The target is large ribosomal subunit protein uL23.

Target sequence: MSTDHYRILEKPLITEKSTMMLEDGNRVMFQVKRDANKLQIKQAVEKIFNVTVLDVNTLNVKPRQKRFGRNVGFTKASKKAIVTLKDGDKIDFFEGA

Starting antibody Fv, numbered sequentially along each chain: VH: QVQLQESGPGLVKPSETLSLTCTVSGFSEIYNIIHWVRQAPGKGLEWLGVIHTIGMKLYNTPFTSRLTISVDTSKNQFSLKLSSVTAADTAVYYCARLYKSVLLHWGQGTLVTVSS VL: EIVLTQSPDFQSVTPKEKVTITCRASQSVGKYLHWYQQKPDQSPKLLIKHASTLASGIPSRFSGSGSGTDFTLTINSLEAEDAATYYCQQNYTSPLTFGQGTKLEIK

Modelled complex:
Amino acid sequence: MSTDHYRILEKPLITEKSTMMLEDGNRVMFQVKRDANKLQIKQAVEKIFNVTVLDVNTLNVKPRQKRFGRNVGFTKASKKAIVTLKDGDKIDFFEGA
Amino acid sequence: QVQLQESGPGLVKPSETLSLTCTVSGFSEIYNIIHWVRQAPGKGLEWLGVIHTIGMKLYNTPFTSRLTISVDTSKNQFSLKLSSVTAADTAVYYCARLYKSVLLHWGQGTLVTVSS
Amino acid sequence: EIVLTQSPDFQSVTPKEKVTITCRASQSVGKYLHWYQQKPDQSPKLLIKHASTLASGIPSRFSGSGSGTDFTLTINSLEAEDAATYYCQQNYTSPLTFGQGTKLEIK
Repeated sequence: MSTDHYRILEKPLITEKSTMMLEDGNRVMFQVKRDANKLQIKQAVEKIFNVTVLDVNTLNVKPRQKRFGRNVGFTKASKKAIVTLKDGDKIDFFEGA
Repeated sequence: QVQLQESGPGLVKPSETLSLTCTVSGFSEIYNIIHWVRQAPGKGLEWLGVIHTIGMKLYNTPFTSRLTISVDTSKNQFSLKLSSVTAADTAVYYCARLYKSVLLHWGQGTLVTVSS
Repeated sequence: EIVLTQSPDFQSVTPKEKVTITCRASQSVGKYLHWYQQKPDQSPKLLIKHASTLASGIPSRFSGSGSGTDFTLTINSLEAEDAATYYCQQNYTSPLTFGQGTKLEIK
């Protein structure tokens, strides 16, 4: 039995864009584990936050070139999920920390 | 079945630290979101803060310097500490569990009196 | 911070009468407004969630309405056991806030 739902969700993504998505359709954005599938993401969000998830959309974020002074590197490849919640459900302390 | 229970001392001296525990049991969910709410005698309800089982928390702004909320996941126990208390902190303290976006399950409350 | 203002603060009522309690928010909270009942020496009890949805096990004489800034709790035929203090609460934004309460007493 897997109870390790927090390994699926890496962090909530709180931006002006994610706030607008909440207003447009009760949606929340997360950074998730790269190999997570939609079912794993849905189950993790439902278990962690006690909400009902109607839909999950994912997108892969490609690595980007990044400079550290004279050094050049790349940002880590990542995966984002847009999670649609049942009308009336919300994540109460969606961190804006 | 008792699902949330607050416990702690009923009397605390001014300037000391108030310390409370909320024990959570009887839910099938392994993660809990626990809010702390207090009520001064004859007054309304005041939200103090919230904590998730995974340790994420948020405090009501007036309390950020004095309030600490924590969780012991092995015991499913949630703790509240309020430092430097005064008579204004005399209240019934509740823990309440969030379910489907509402505070559905409440403990019975525990009165804490701040007095010399 | 969103301030919730209830009206009235206190009402003495006769059984079987209709009772209306209002809650006004200082800014829109959409439908994220909930109603609680608190009897003497008891914990708050959820009555209405999301402005108008009756909580499980709550008698149908209770109803709620409104959205945005203006909300109403209605008790359609008051029973003796409805003597309590009623609070509205918003969770649209942090911090969570409660109205100041409306105390109902039986004449």

All structures and changes in binding described here come from computation, not from experiment.

The first trial makes the edit VL Y32W in CDR-L1, where the tyrosine rests against G88 and K90 in a loop of the target. The variant is predicted to bind better and becomes the baseline, the design on which the next edit is made. Tryptophan keeps the old contacts and also reaches target D89. Glycine leaves the backbone of a loop exposed, and the broader ring probably covers that surface more fully.

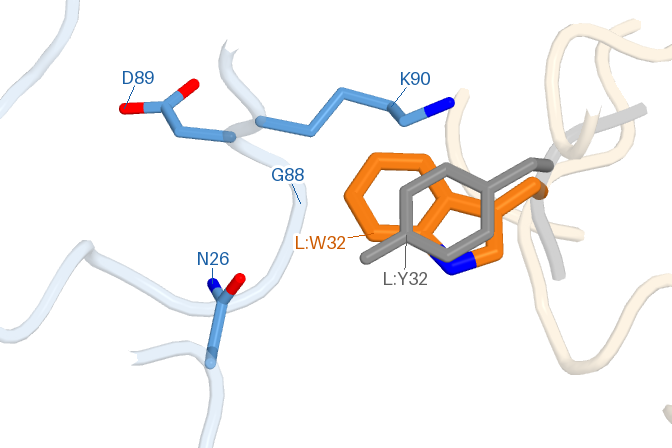
VL Y32W beside target G88, D89 and K90, with the old side chain in gray, the new one in orange and target residues in blue. In every panel, a dashed line is a polar contact in that particular model; the text goes by what most predictions agree on, which may be fewer bonds.

Next comes VH K100H in CDR-H3. The lysine forms a backbone-to-backbone hydrogen bond with target N50 and also hydrogen bonds to target T52. With histidine, the design is predicted to bind better, and the edit is carried forward. The backbone bond survives, while the ring lies against target V51, T52 and D89 and hydrogen bonds to D89. Elsewhere, VH L58 gains contact with target F94, and VH S101 loses its packing against target D89. The likely advantage is that a compact, polar ring can pack and hydrogen bond at once, bridging two target loops.

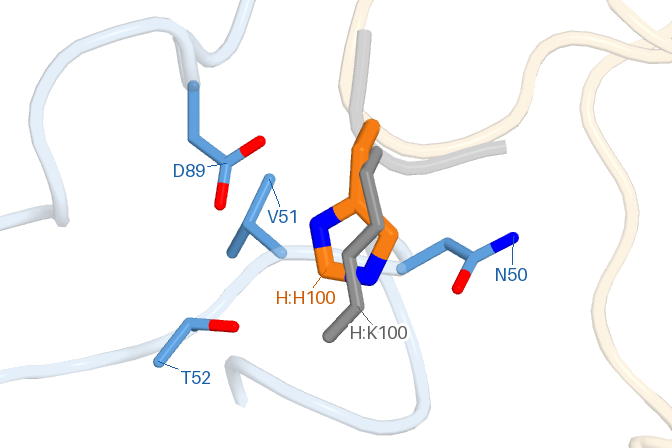
VH K100H with target N50, V51, T52 and D89.

VH K57I alters a CDR-H2 lysine that only grazes target F94 and E95. Predicted binding is about the same, so the baseline keeps its lysine. The isoleucine makes a backbone-to-backbone hydrogen bond with target E95, but an extra bond in a model need not bring a net gain, perhaps because it replaces bonds to water.

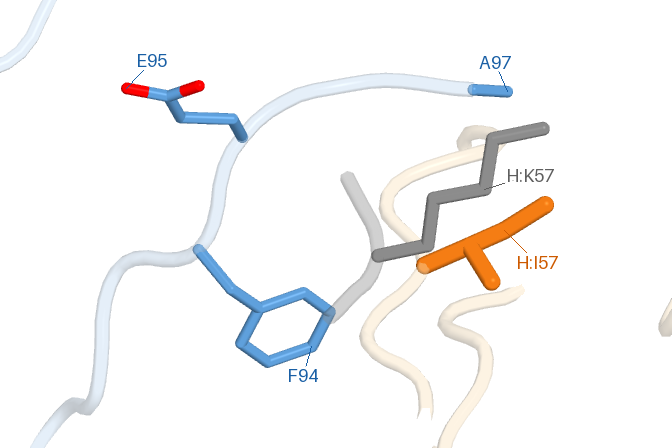
VH K57I near target F94, E95 and A97.

In CDR-H3, VH S101D replaces a serine that hydrogen bonds to the backbone of target K90. This design is predicted to bind far worse and is dropped. It cannot be placed reliably on the target, so any explanation rests on chemistry alone. A serine hydroxyl is small and can donate a hydrogen bond, whereas aspartate is larger and normally only accepts them. Its negative charge may also be repelled by nearby target D89.

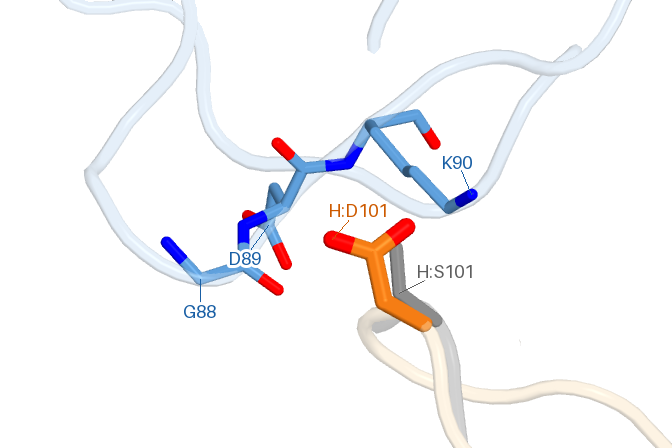
VH S101D laid onto the baseline's pose, with target G88, D89 and K90.

The following trial moves to CDR-H1 with VH Y31D. In the baseline, this tyrosine lies against target H5, K47 and I48, the latter two in a helix. The aspartate variant is predicted to bind far worse, and tyrosine stays. No dependable model of the complex emerges. One might expect an acid to pair with target K47, but the ring's role is more likely to cover I48 and the hydrocarbon part of that lysine, which a short, charged side chain does poorly.

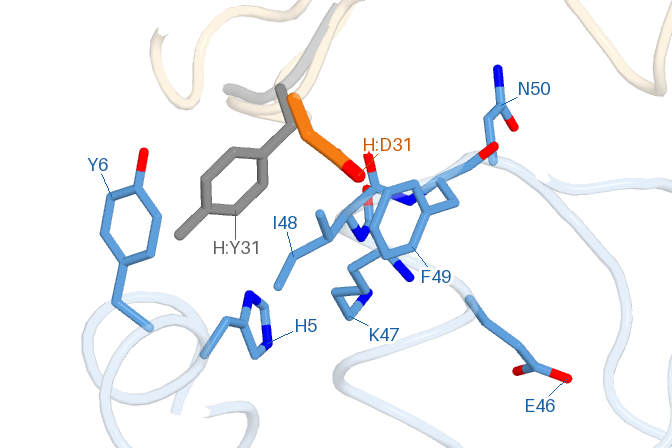
VH Y31D laid onto the baseline's pose, with target residues including H5, Y6, K47 and I48.

VH Y31E puts glutamate in place of the same tyrosine, which contacts target H5, K47 and I48. Here too the design is predicted to bind far worse, leaving the baseline unchanged. Its position on the target is again too uncertain to assign contacts. Lengthening the acid does not help, which suggests that the trouble lies in the lost ring, the added charge or both.

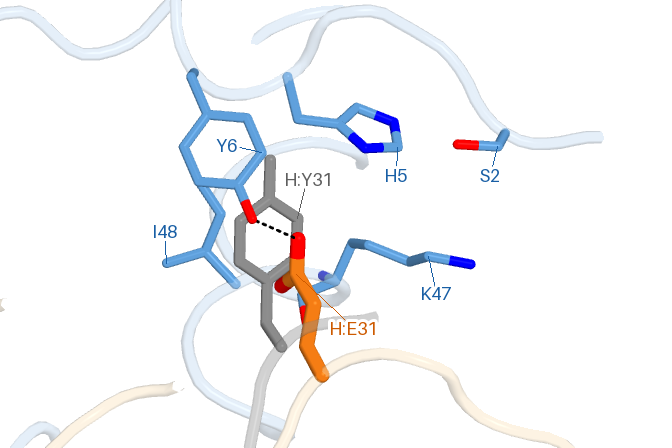
VH Y31E with target S2, H5, Y6, K47 and I48.

With VH H100N, asparagine replaces the histidine that bonds to the backbone of target N50, fits against V51, T52 and D89, and hydrogen bonds to D89. The result is predicted to bind far worse, so histidine is retained. Asparagine makes only glancing contact with target N50, G88 and D89, and even the backbone bond disappears. An amide can mimic some of histidine's hydrogen bonding, but it apparently cannot supply the fit that holds this part of CDR-H3 in place.

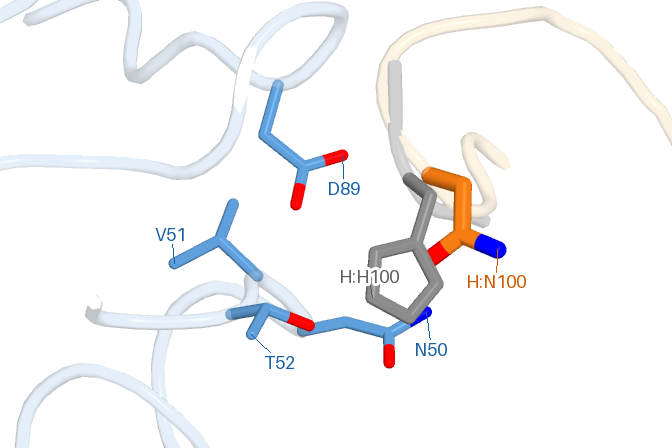
VH H100N with target N50, V51, T52 and D89.

The neighboring edit VH S101I exchanges the serine bonded to the backbone of target K90 for a branched, nonpolar residue. It is predicted to bind worse and is not kept. Isoleucine merely brushes target G88 and K90, and the disturbance spreads. VL H50 loses its hydrogen bond to the backbone of target G88, and VH L58 leaves target F94. VH H100 trades its backbone-to-backbone bond with target N50 for another hydrogen bond to that backbone. Together with the aspartate result, this suggests that the site needs a small hydrogen bond donor.

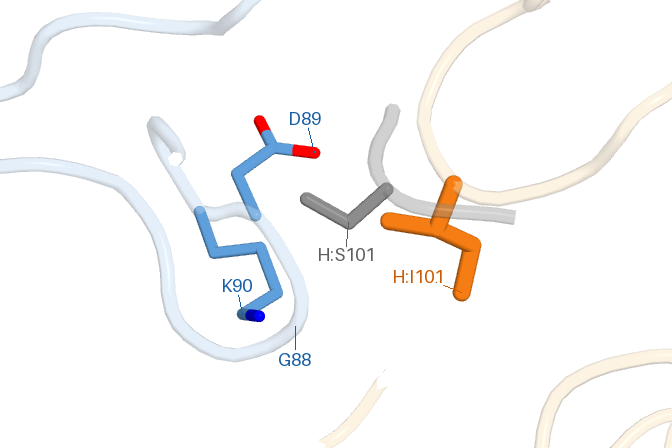
VH S101I beside target G88, D89 and K90.

VH L98T changes a CDR-H3 leucine that has only marginal contact with target N50. There is no appreciable change in predicted binding, and the baseline stands. Threonine touches N50 just as lightly, so the likely explanation is that neither side chain contributes much to the interface.

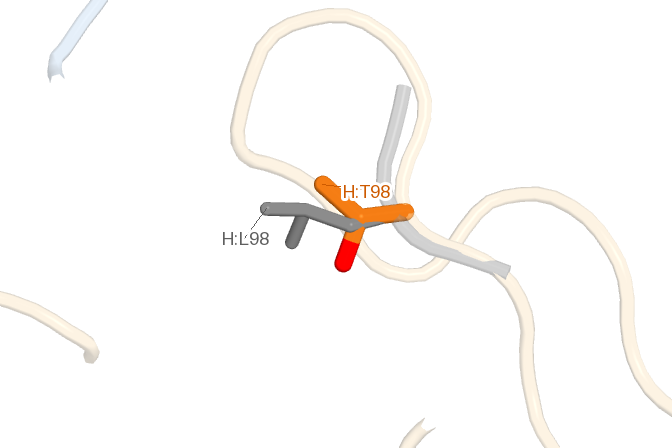
VH L98T, with no target residue close enough to be drawn.

In CDR-H2, the edit VH H52V replaces a histidine that sits against target I48 and hydrogen bonds to its backbone. The valine design is predicted to bind worse and is set aside. Valine instead contacts target F49 and F94, while VH I33 and VH M56 also settle against F49. VH H100 gains a hydrogen bond to the backbone of target N50, and VH L58 loses target F94. The new hydrophobic contacts apparently do not repay the loss of the bond to target I48, which a valine side chain cannot make.

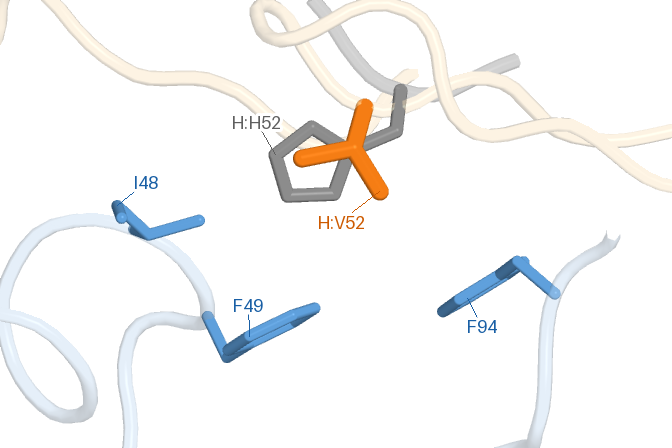
VH H52V with target I48, F49 and F94.

VL W32D returns to CDR-L1, where the baseline's tryptophan now covers target G88 and K90. With aspartate there, the antibody is predicted to bind worse, and tryptophan remains. The acid forms a salt bridge with target K90, but the ring's packing is gone, as is the hydrogen bond from VL H50 to the backbone of target G88. Charged groups give up favorable contacts with water when they pair, so a salt bridge can be worth little. The order of tryptophan, tyrosine and aspartate suggests that aromatic surface matters more here.

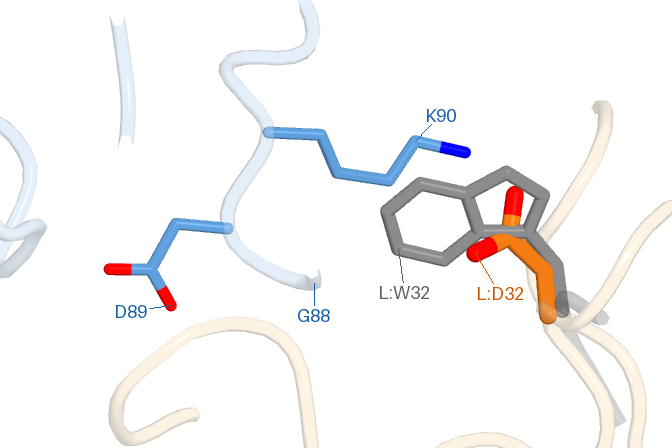
VL W32D beside target G88, D89 and K90.

Another trial at VH 100, H100M, puts methionine in place of the histidine that engages target N50, V51, T52 and D89. This variant is predicted to bind worse, so the baseline holds. Methionine only skims target N50, T52, G88 and D89, without the old hydrogen bonds, and VH L58 shifts from target F94 to E95. Lysine, asparagine and methionine all fall short of histidine, probably because none combines a flat, rigid ring with hydrogen bonding.

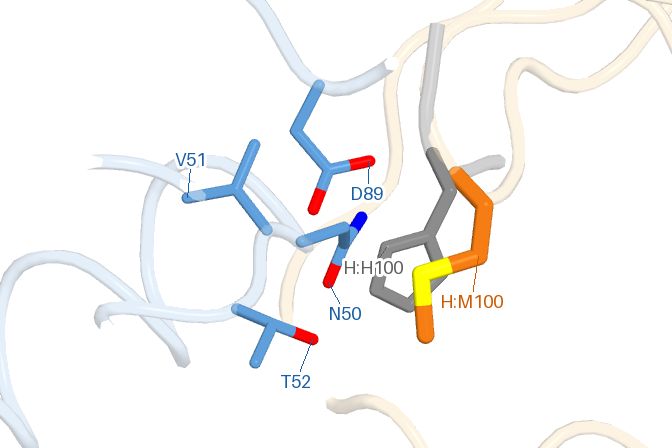
VH H100M with target N50, V51, T52 and D89.

The edit VL P95R lies in CDR-L3, at a proline that has no persistent contact with the target. The design is predicted to bind better and becomes the new baseline. Arginine has no persistent contact either, so direct interactions do not explain the result. The changes appear elsewhere: VL S94 hydrogen bonds to target D92, VH M56 meets target F93, and VH H100 adds a hydrogen bond to the backbone of target N50. Removing proline's constraint on the backbone may let the loop settle differently, although this trial cannot separate the loss of proline from the gain of arginine.

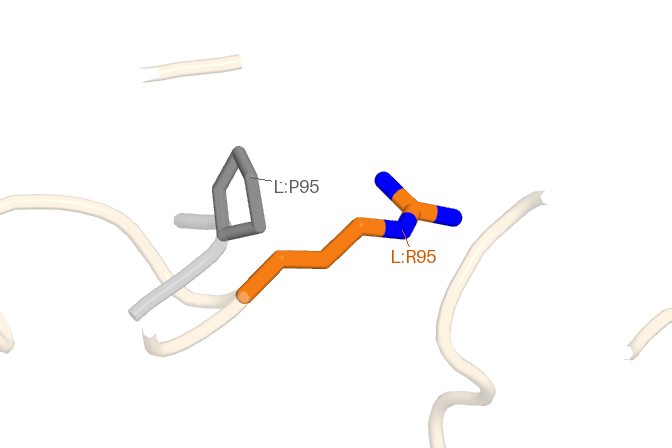
VL P95R, with no target residue near enough to be shown.

VH Y31P edits the CDR-H1 tyrosine, which in this baseline leans on target K47 and I48. The proline variant is predicted to bind worse and is discarded. It keeps the contact with I48 but loses K47. Proline brings no charge, so the loss of the large ring is a plausible cause common to every substitution tried here. Its nonpolar surface may explain why the penalty is milder than with the acids, though those were tested on an earlier baseline.

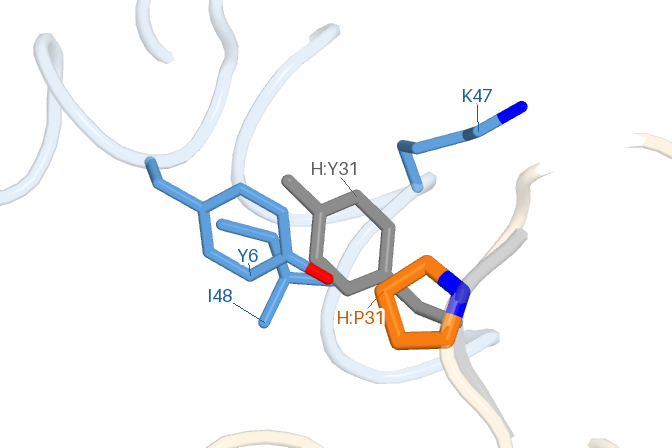
VH Y31P with target Y6, K47 and I48.

VH L58Q swaps a CDR-H2 leucine lying against target F94 for a polar residue. The design is predicted to bind about as well as the baseline, and leucine is kept. Glutamine still contacts F94, which suggests that this contact does not demand a strictly hydrophobic side chain. The bond from VL S94 to target D92 disappears, as does the added bond from VH H100 to the backbone of target N50. Losing them at no evident cost casts doubt on them as the explanation for VL P95R.

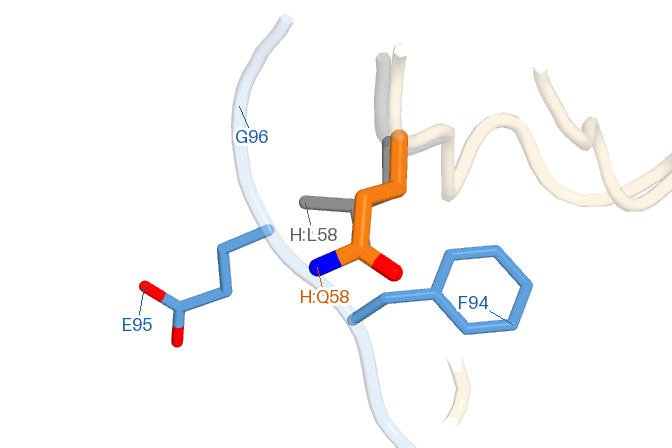
VH L58Q near target F94, E95 and G96.

The best design overall carries VL Y32W, VH K100H and VL P95R. It is predicted to bind far better than the starting antibody, with moderate confidence in the modelled interface.

Final sequence: VH: QVQLQESGPGLVKPSETLSLTCTVSGFSEIYNIIHWVRQAPGKGLEWLGVIHTIGMKLYNTPFTSRLTISVDTSKNQFSLKLSSVTAADTAVYYCARLYHSVLLHWGQGTLVTVSS VL: EIVLTQSPDFQSVTPKEKVTITCRASQSVGKWLHWYQQKPDQSPKLLIKHASTLASGIPSRFSGSGSGTDFTLTINSLEAEDAATYYCQQNYTSRLTFGQGTKLEIK

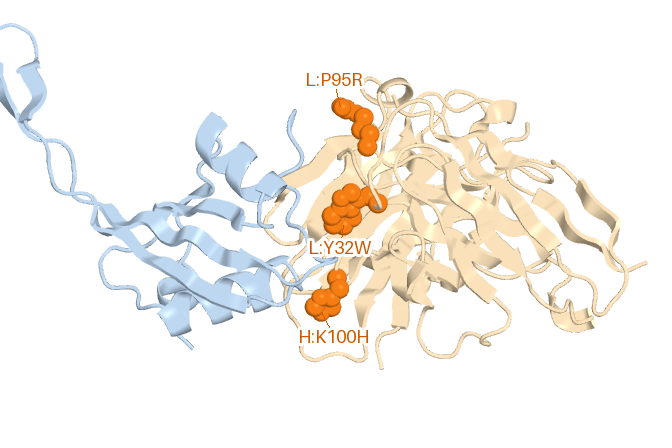
The final complex, with the target in pale blue, the binder in pale orange and the side chains that differ from the start as orange spheres.

Against uL23, the predictions favor a binder that lays rings on the target surface and hydrogen bonds to its exposed backbone. Around target K47 and I48, they favor tyrosine at VH 31 for packing and histidine at VH 52 for its bond to the backbone. Histidine is preferred at VH 100, where it links the target's N50 to T52 stretch with D89. The target loop from G88 to K90 suits a broad aromatic residue at VL 32 and a small hydrogen bond donor at VH 101, supported in the model by hydrogen bonds from VL H50 and the backbones of VL N91 and Y92. Arginine is favored over proline at VL 95, probably through an indirect effect.

The edits tried at VH 57, 58 and 98 make little predicted difference. What the predictions disfavor is an acid at VH 31, VH 101 or VL 32, a bulky nonpolar residue at VH 101, and the removal of a ring at VH 31, 52 or 100 or at VL 32, even when the replacement offers a salt bridge or new hydrophobic contacts.